# Swapping side chains on a minibinder for a Prochlorococcus helix-turn-helix protein

The starting design is a helical minibinder of 69 residues that lays its first helix across a helix-turn-helix domain protein from an unclassified Prochlorococcus.

Target: MTPTNFLNTQQAAELLRVSGSWLRQRKAKKIFKPGTHYVYSTGNIYGTLLWHVIALQEWQRDQTCQLEAKPEINASRIETYCSGKD

Starting binder: SEEENIDVADQINDVLASPAMQPYAPALRRRLMRIVKNGPSVRKLRRFLREVRRMHRRAAARRAAAANQ

Predicted starting complex, target first:
Amino acid sequence: MTPTNFLNTQQAAELLRVSGSWLRQRKAKKIFKPGTHYVYSTGNIYGTLLWHVIALQEWQRDQTCQLEAKPEINASRIETYCSGKD
Amino acid sequence: SEEENIDVADQINDVLASPAMQPYAPALRRRLMRIVKNGPSVRKLRRFLREVRRMHRRAAARRAAAANQ
Repeated sequence: MTPTNFLNTQQAAELLRVSGSWLRQRKAKKIFKPGTHYVYSTGNIYGTLLWHVIALQEWQRDQTCQLEAKPEINASRIETYCSGKD
Repeated sequence: SEEENIDVADQINDVLASPAMQPYAPALRRRLMRIVKNGPSVRKLRRFLREVRRMHRRAAARRAAAANQ
């Protein structure tokens, strides 16, 4: 039985319902943090990359919650109609 | 750049994790480490990635053909 905490990129992408490219882009943009969201299994940065699925799921939940916390679109605030260009 | 090198290496290692590539993975990992030791560049790593992807396509095709025998 393989532990589900760390998966390779293809496995992680399938579980999270994203692409491997999506994961690598967020790693490259430093949105995902080393140690927290991913590790290099042998400690070698050119070696096997594994993703911490629990941390990534928490990240997905947090991002979704941030969408609900965002203010309503400017349509609910009259100031934006004053510019007429929004 | 080192970040680009790492990203290409991550893609190489993803292909090597494929079931079809397991018979070849130890040797190909050694080749990757040799490239890194001898001064990696994006060009060298992308060339190796293309080679590894070609090998994967051939290996996956052979597994599929063997399964249909």

One part of the interface is charged. The binder's Glu3 forms a salt bridge with the target's Lys30, Asp10 with Lys27, and both Asp7 and Asp14 with Arg24. The other part surrounds a target loop, where Tyr46 meets the binder's Asn5, Ile6 and Ala9 from the first helix and Met33 and Val36 from the second.

All structures and binding effects here are computed by a model, and none is measured. Each mutant is built on the best design so far, called the baseline, and compared with it. Swaps are always in the binder.

## 1. Asp7Glu + Asp10Gln

Both aspartates are in the first helix. Asp7 pairs with the target's Arg24, while Asp10 pairs with Lys27, hydrogen-bonds to Tyr40 and rests against Leu49.

Predicted binding is sharply reduced, and the model cannot place the binder with confidence. Glutamine gives up the charge that Lys27 attracts, a plausible cause, though the longer Glu7 may contribute.

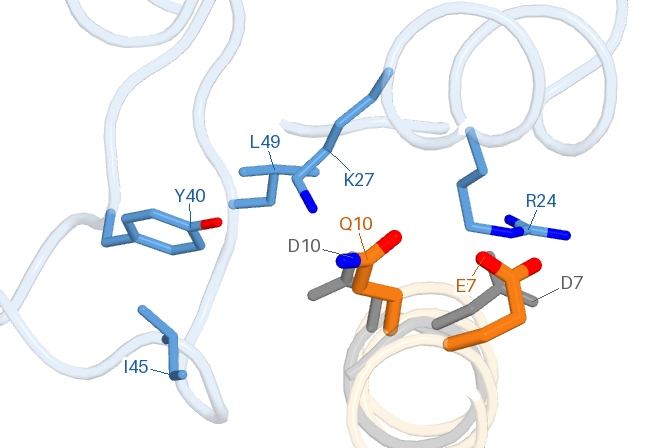
Asp7Glu and Asp10Gln near the target's Arg24, Lys27 and Tyr40, with old side chains in gray, new ones in orange and target residues in blue. Here and below, any dashes link polar atoms that lie close in one sampled model; a bond that most other predictions lack is treated as absent in the text.

## 2. Asn13Ser + Arg29Pro

Asn13 hydrogen-bonds to the target's backbone at Tyr46 and Gly47. Arg29, in the second helix, only grazes the target's Thr48.

Computed binding falls steeply, with no reliable pose. Serine may be too short to reach the loop, and proline, lacking a backbone NH, could break the helix.

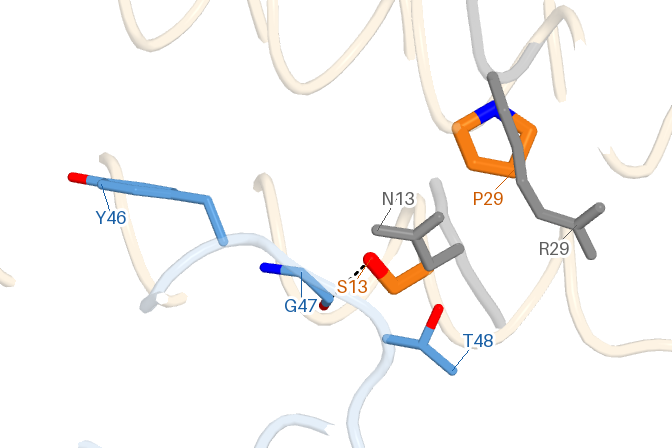
Asn13Ser and Arg29Pro beside the target's Tyr46, Gly47 and Thr48.

## 3. Asn5Glu + Asp10Gln

Asn5 lies against the target's Tyr46, and Asp10 connects to Lys27, Tyr40 and Leu49.

The calculation strongly disfavors the pair and finds no dependable binding mode. Gln10 has now fared badly with two different partners, which casts suspicion on it without clearing Glu5.

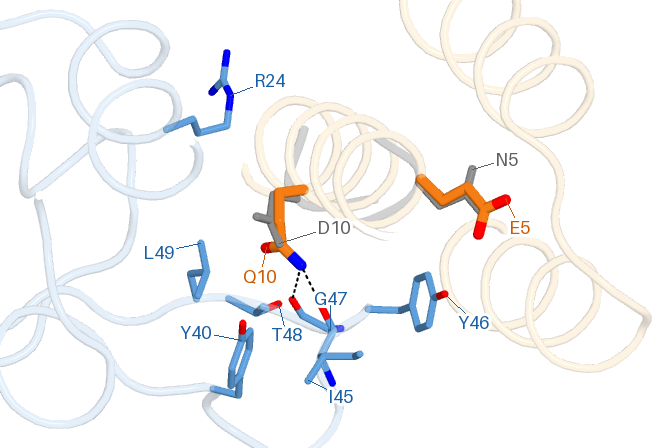
Asn5Glu and Asp10Gln with the target's Tyr40, Tyr46 and Leu49.

## 4. Glu3Asp + Asp14Tyr

Glu3 reaches the target's Lys30. Asp14 sits against the target's Thr9, hydrogen-bonds to it and pairs with Arg24.

This mutant underperforms badly in silico, and its placement is uncertain. The first swap merely shortens an acid, so the likelier problem is a bulky, neutral ring replacing the small charge beside Arg24.

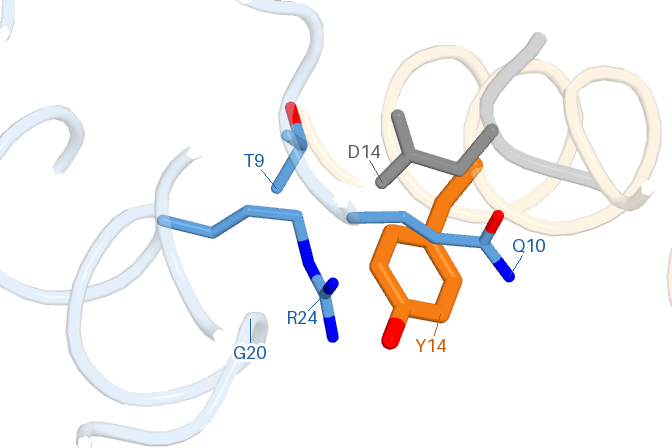
Asp14Tyr near the target's Thr9, Gln10 and Arg24.

## 5. Ile6Val + Ala17Ser

Ile6 nestles against the target's Ile45 and Tyr46. Ala17, farther along the first helix, just brushes the target's Asn8.

Predicted binding is improved, and this mutant becomes the baseline. Val6 keeps both contacts with one carbon fewer, and Ser17 still only brushes Asn8. The binder's Asn13 gains contact with Thr48, while Asp14 trades its Thr9 hydrogen bond and Arg24 salt bridge for a bond to the Gln10 backbone. The helix may be settling a little differently, but the contacts do not single out either swap.

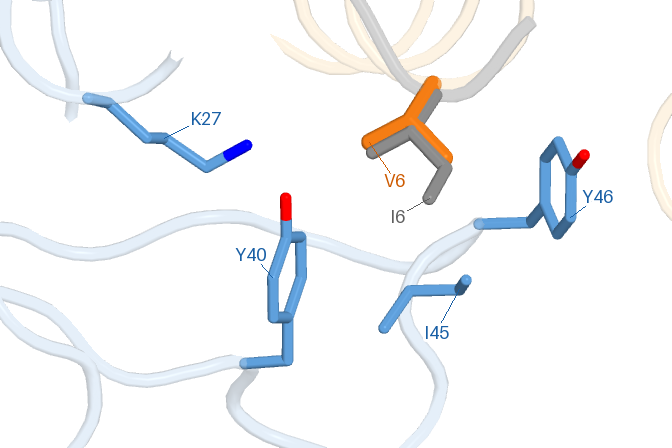
Ile6Val beside the target's Ile45 and Tyr46.

## 6. Val6Glu + Asp10Pro + Gln11Glu

Val6 touches the target's Ile45 and Tyr46, Asp10 holds Lys27 and Tyr40, and Gln11 leans on Arg24.

Computed binding drops a long way, and no trustworthy complex emerges. Proline removes Asp10's polar chemistry and probably distorts the helix, while Glu6 brings charge to a greasy patch. Little can be learned about Glu11 in such company.

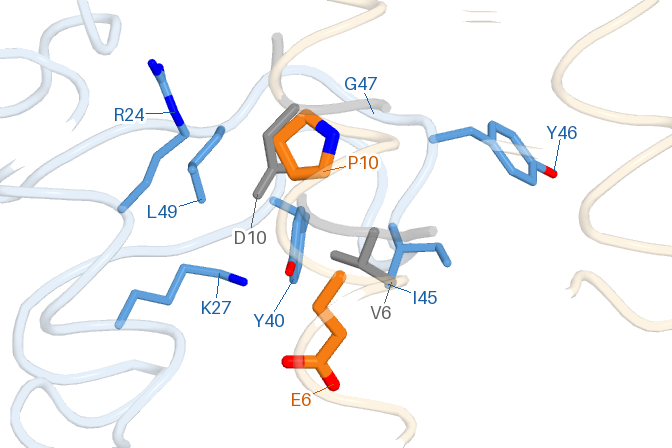
Val6Glu and Asp10Pro near the target's Lys27, Tyr40, Ile45 and Tyr46.

## 7. Val6Ile + Gln11Asp

Position 6, against the target's Ile45 and Tyr46, returns to its original residue. Gln11 lies alongside the target's Arg24.

The mutant is heavily disfavored by the calculation. Yet Ile6 keeps both contacts and Asp11 adds a salt bridge to Arg24. The contacts do not explain the loss, and they show that a new ion pair is no guarantee of a better prediction.

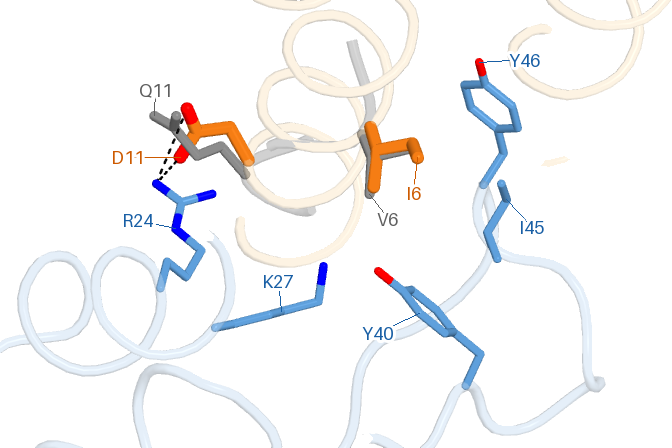
Val6Ile and Gln11Asp with the target's Arg24, Ile45 and Tyr46.

## 8. Glu3Arg + Gln11Glu + Asn13Asp

In this baseline, Glu3 has no consistent partner. Gln11 rests on the target's Arg24, and Asn13 bonds to the backbone of Tyr46 and Gly47 while touching Thr48.

Computed binding goes up, and all three swaps enter the baseline. Asp13 stays against Thr48 but now hydrogen-bonds to the Leu49 backbone, plausibly because a carboxylate is a good acceptor for a backbone NH. Glu11 remains against Arg24, where its charge should be welcome. Arg3 lands near the like-charged Lys30, hardly an obvious benefit.

Elsewhere in the binder, Asp14 regains its salt bridge to Arg24 as Asp7 loses its own, and Pro40 meets the target's Tyr46 as Val6 leaves it. The gain belongs to the trio as a whole.

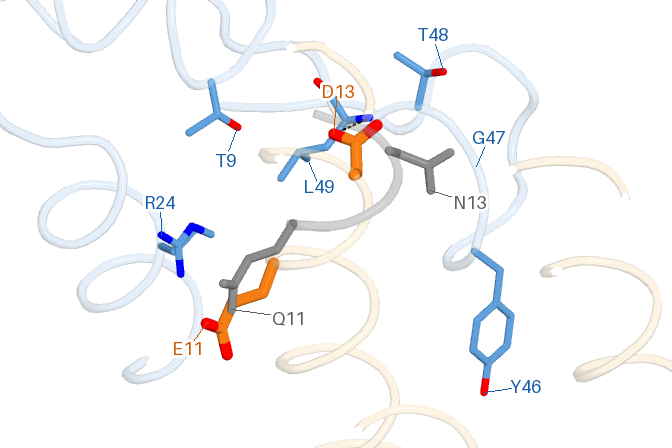
Gln11Glu and Asn13Asp with the target's Arg24, Thr48 and Leu49.

## 9. Glu2Leu + Asp7Ser + Met33Lys

Glu2 and Asp7 make only glancing contact, with the target's Ile45 and Ala28 respectively. Met33 presses against the target's Tyr46.

Predicted binding is greatly reduced, with no settled pose. Lysine may be a poorer neighbor for the ring than methionine, and the three swaps also strip net negative charge from a binder facing a basic patch.

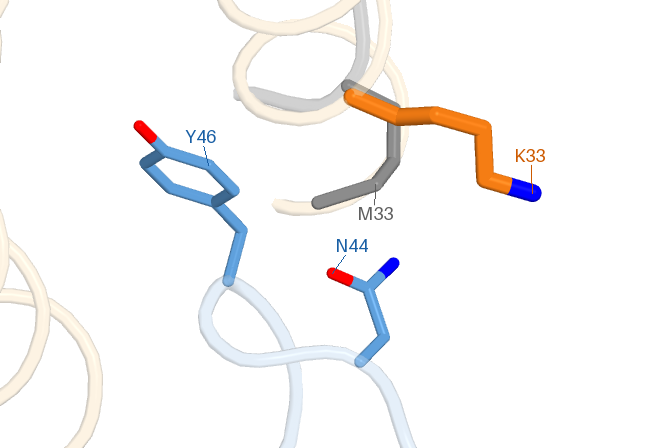
Met33Lys near the target's Asn44 and Tyr46, with the mutant overlaid on the baseline's pose.

## 10. Asn5Gln + Ser17Asn + Val36Thr

Asn5 now both touches and hydrogen-bonds to the target's Tyr46. Val36 also contacts that tyrosine, and Ser17 sits against the target's Asn8.

In silico, the mutant underperforms by a wide margin. Asn17 and Thr36 keep their contacts, but Gln5 loses the hydrogen bond and only skims the ring. The binder's Leu32 and Leu45 pick up contact with Tyr46, and Glu11 leaves Arg24. Glutamine may be too long for position 5, and threonine makes the ring's surroundings more polar.

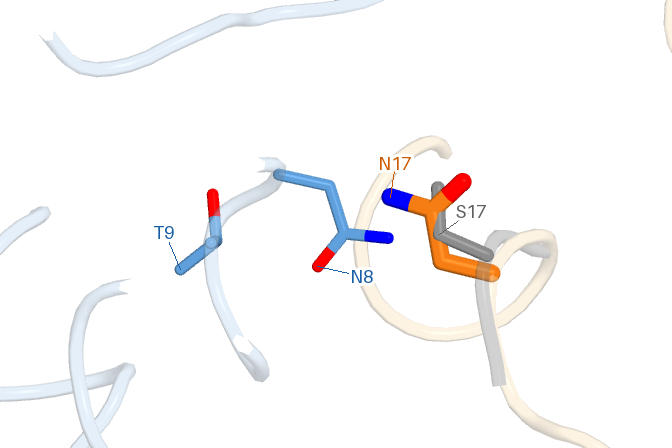
Ser17Asn next to the target's Asn8 and Thr9.

## 11. Glu11Phe + Asp14Trp + Met33Phe

Glu11 and Asp14 both meet the target's Arg24, with Asp14 also touching Thr9. Met33 borders the target's Tyr46.

Computed binding plunges, and the model offers no convincing arrangement. Aromatic rings can stack with arginine and tyrosine, but here they remove two complementary charges and probably crowd the interface.

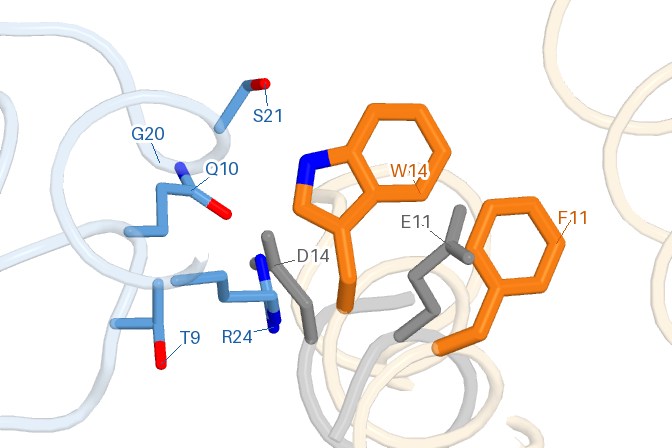
Glu11Phe and Asp14Trp near the target's Thr9, Gly20 and Arg24.

## 12. Asn5Met + Asp13Asn + Met33Lys

Asn5 and Met33 flank the target's Tyr46. Asp13 touches the target's Thr48 and bonds to the Leu49 backbone.

The calculation strongly disfavors this combination. Met5 finds no lasting contact, although Lys33 still lies against Tyr46 and Asn13 bonds to the backbone of Gly47 and Leu49. The binder's Ala9 and Pro40 lose Tyr46, Arg29 and Leu32 gain it, and Asp14 adds a bond to Thr9. A disturbed fit around the tyrosine may outweigh the added bonds.

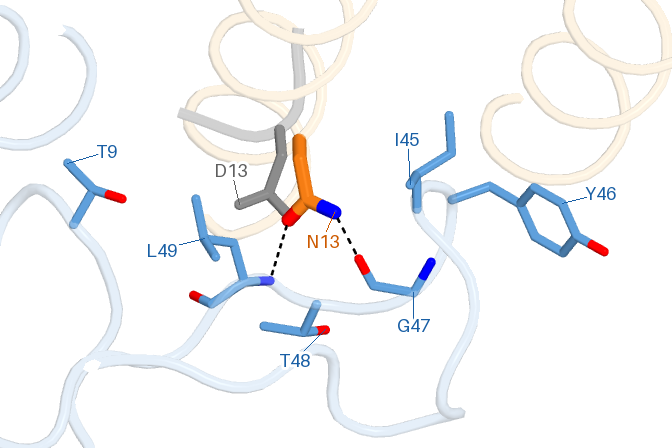
Asp13Asn beside the target's Gly47, Thr48 and Leu49.

## 13. Asp10Glu + Leu45Asp

Asp10 engages the target's Lys27, Tyr40 and Leu49. The binder's Leu45, in the third helix, lies just within reach of the target's Tyr46.

Predicted binding is much reduced, and the pose becomes unreliable. Glutamate keeps the charge, so position 10 may also demand the right length. Alternatively, an acid in place of Leu45 could destabilize the binder's fold.

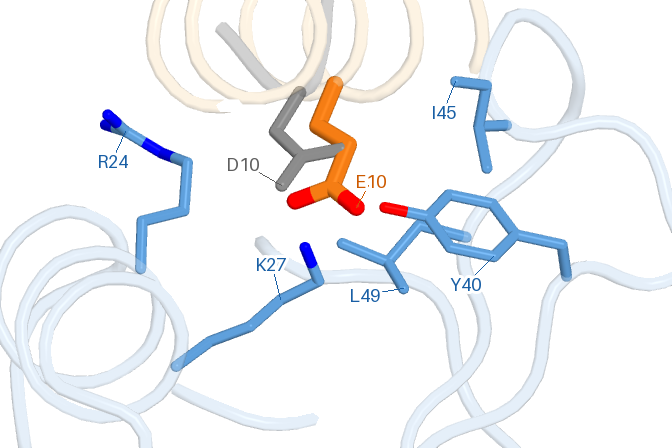
Asp10Glu near the target's Lys27, Tyr40 and Leu49, with the mutant overlaid on the baseline's pose.

## 14. Arg3Glu + Asp10Gln

Arg3 sits close to the target's positive Lys30, while Asp10 pairs with Lys27 and bonds to Tyr40.

Computed binding goes far down, without a credible pose. Glu3 was compatible with a defined interface in earlier designs, so Gln10 is again the main suspect.

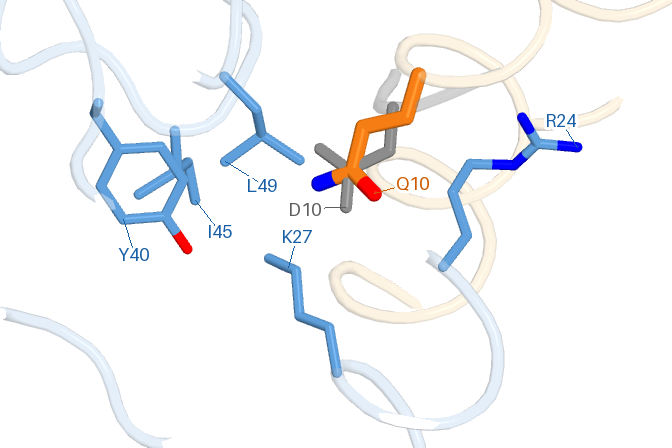
Asp10Gln among the target's Lys27, Tyr40 and Leu49.

## 15. Arg3Glu + Asp13Asn + Gln22Arg

Arg3 neighbors the target's Lys30, and Asp13 bonds to the Leu49 backbone. Gln22, in the second helix, has no regular contact with the target.

This mutant falls well short of the baseline in silico. Glu3 restores the Lys30 salt bridge, Val6 regains Tyr46, and Arg22 finds no steady partner. Asn13 returns to the backbone of Tyr46 and Gly47, while the binder's Asp10 loses its Tyr40 bond and Ser17 leaves Asn8. Together with mutant 12, this suggests that aspartate at 13 helps seat the helix, though no mutant tests it alone.

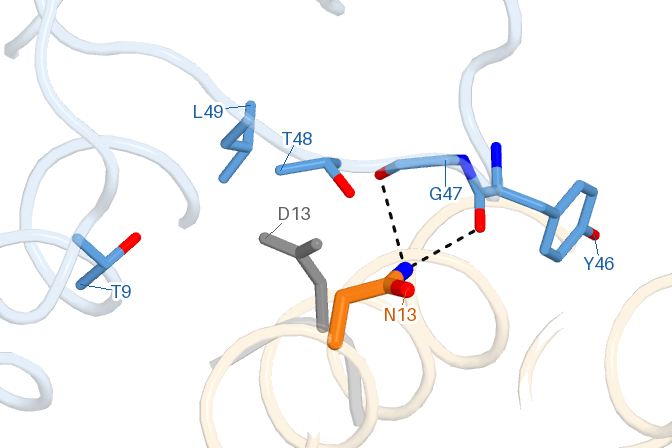
Asp13Asn along the target's Tyr46, Gly47, Thr48 and Leu49.

## 16. Asn5Leu + Val6Asp

Asn5 hydrogen-bonds to the target's Tyr46, and Val6 rests against Ile45.

Predicted binding is severely reduced, with no clear docking position. Both swaps look mismatched: leucine cannot make the hydrogen bond, and aspartate puts a charge against a hydrocarbon side chain.

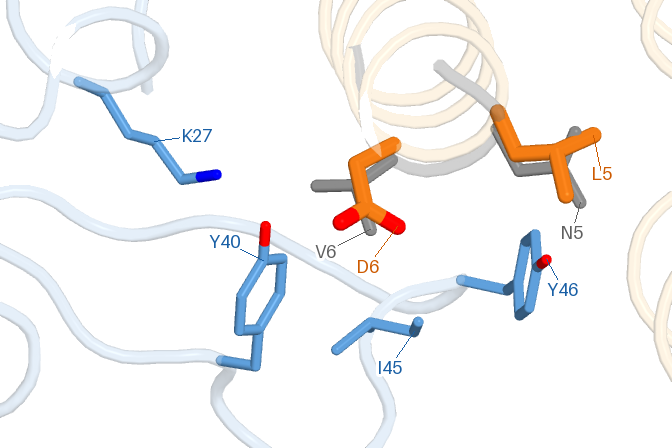
Asn5Leu and Val6Asp near the target's Ile45 and Tyr46, with the mutant overlaid on the baseline's pose.

## 17. Ala9Val + Leu32Gly

Ala9 sits against the target's Tyr46, which Leu32 in the second helix touches only lightly.

The pair is strongly disfavored by the calculation, which cannot settle on a complex. Branched valine may not fit where a methyl group did, and glycine probably weakens the second helix and its packing.

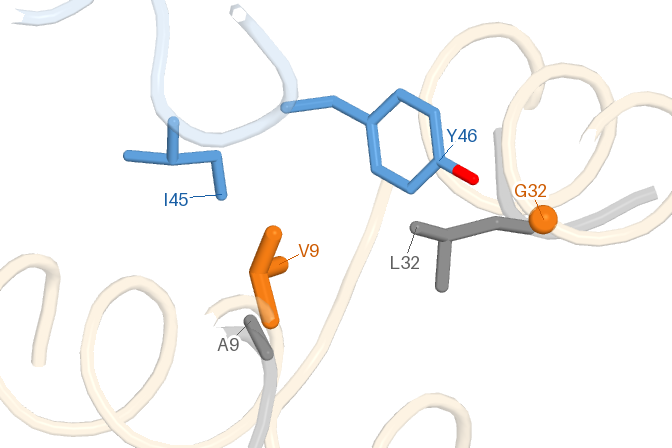
Ala9Val and Leu32Gly around the target's Ile45 and Tyr46.

## 18. Asn5Phe + Ala9Gln + Leu45Ala

Asn5 and Ala9 both contact the target's Tyr46, and the binder's Leu45 grazes it.

Computed binding drops sharply, leaving the pose in doubt. Two larger side chains may fill the space the tyrosine needs, while trimming Leu45 could loosen the binder's core.

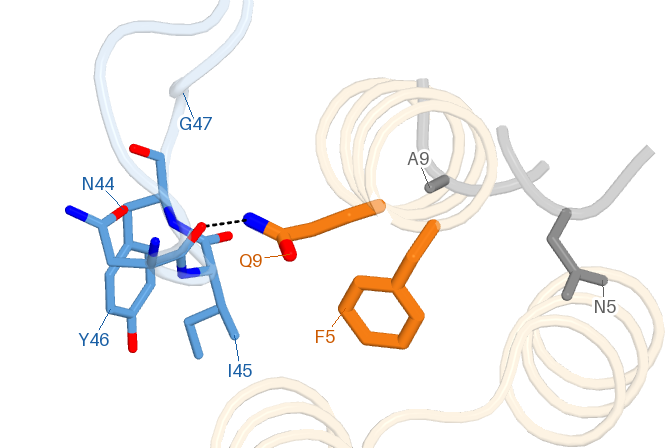
Asn5Phe and Ala9Gln beside the target's Ile45, Tyr46 and Gly47.

## 19. Asn5Asp + Ser17Gln

Asn5 touches and hydrogen-bonds to the target's Tyr46, and Ser17 lies against Asn8.

Predicted binding is essentially unchanged, so the baseline stays. Asp5, nearly the same shape as asparagine, preserves both interactions. Gln17 keeps Asn8 and reaches the Leu49 backbone, and Val6 regains Tyr46, with no net benefit. Short length and hydrogen bonding seem to matter more than charge at position 5.

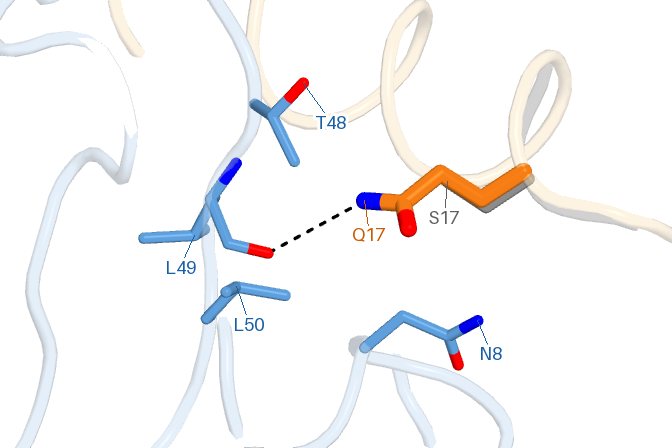
Ser17Gln with the target's Asn8, Thr48 and Leu49.

## What the target wants

The best design is mutant 8, which carries Glu3Arg + Ile6Val + Gln11Glu + Asn13Asp + Ala17Ser. It outperforms the starting design in silico, and its interface is modelled with confidence.

Final binder: SERENVDVADEIDDVLSSPAMQPYAPALRRRLMRIVKNGPSVRKLRRFLREVRRMHRRAAARRAAAANQ

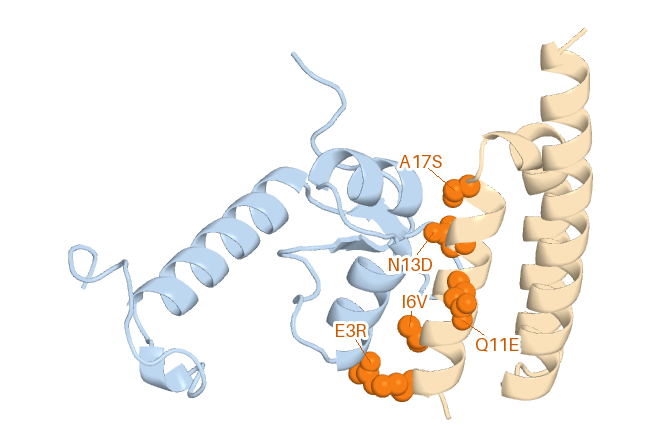
The final complex, with the target in pale blue, the binder in pale orange and the side chains that differ from the start as orange spheres.

Every mutant combines several swaps, so preferences at single positions remain inferences. The predictions favor an acidic face on the binder's first helix. Asp10 has the strongest case: it meets the target's Lys27, Tyr40 and Leu49, and every mutant replacing it loses a defined pose. Glu11 and Asp14 suit the target's Arg24, and Asp13 suits the backbone at Leu49.

Around the target's Tyr46, the predictions favor a snug, mostly nonpolar cradle of Ala9, Met33, Val36 and Pro40, with a short hydrogen-bonding asparagine or aspartate at 5. Position 6 wants a small hydrophobic side chain against the target's Ile45. Position 17 appears more forgiving, and a salt bridge from position 3 to the target's Lys30 seems dispensable.

The calculations argue against aromatics at 11 and 14, larger residues at 5 and 9, charges at 6 and 33, proline or glycine within the helices, and loss of the binder's Leu32 or Leu45. They favor small, well-matched side chains that keep the first helix seated and leave room for the target's Tyr46.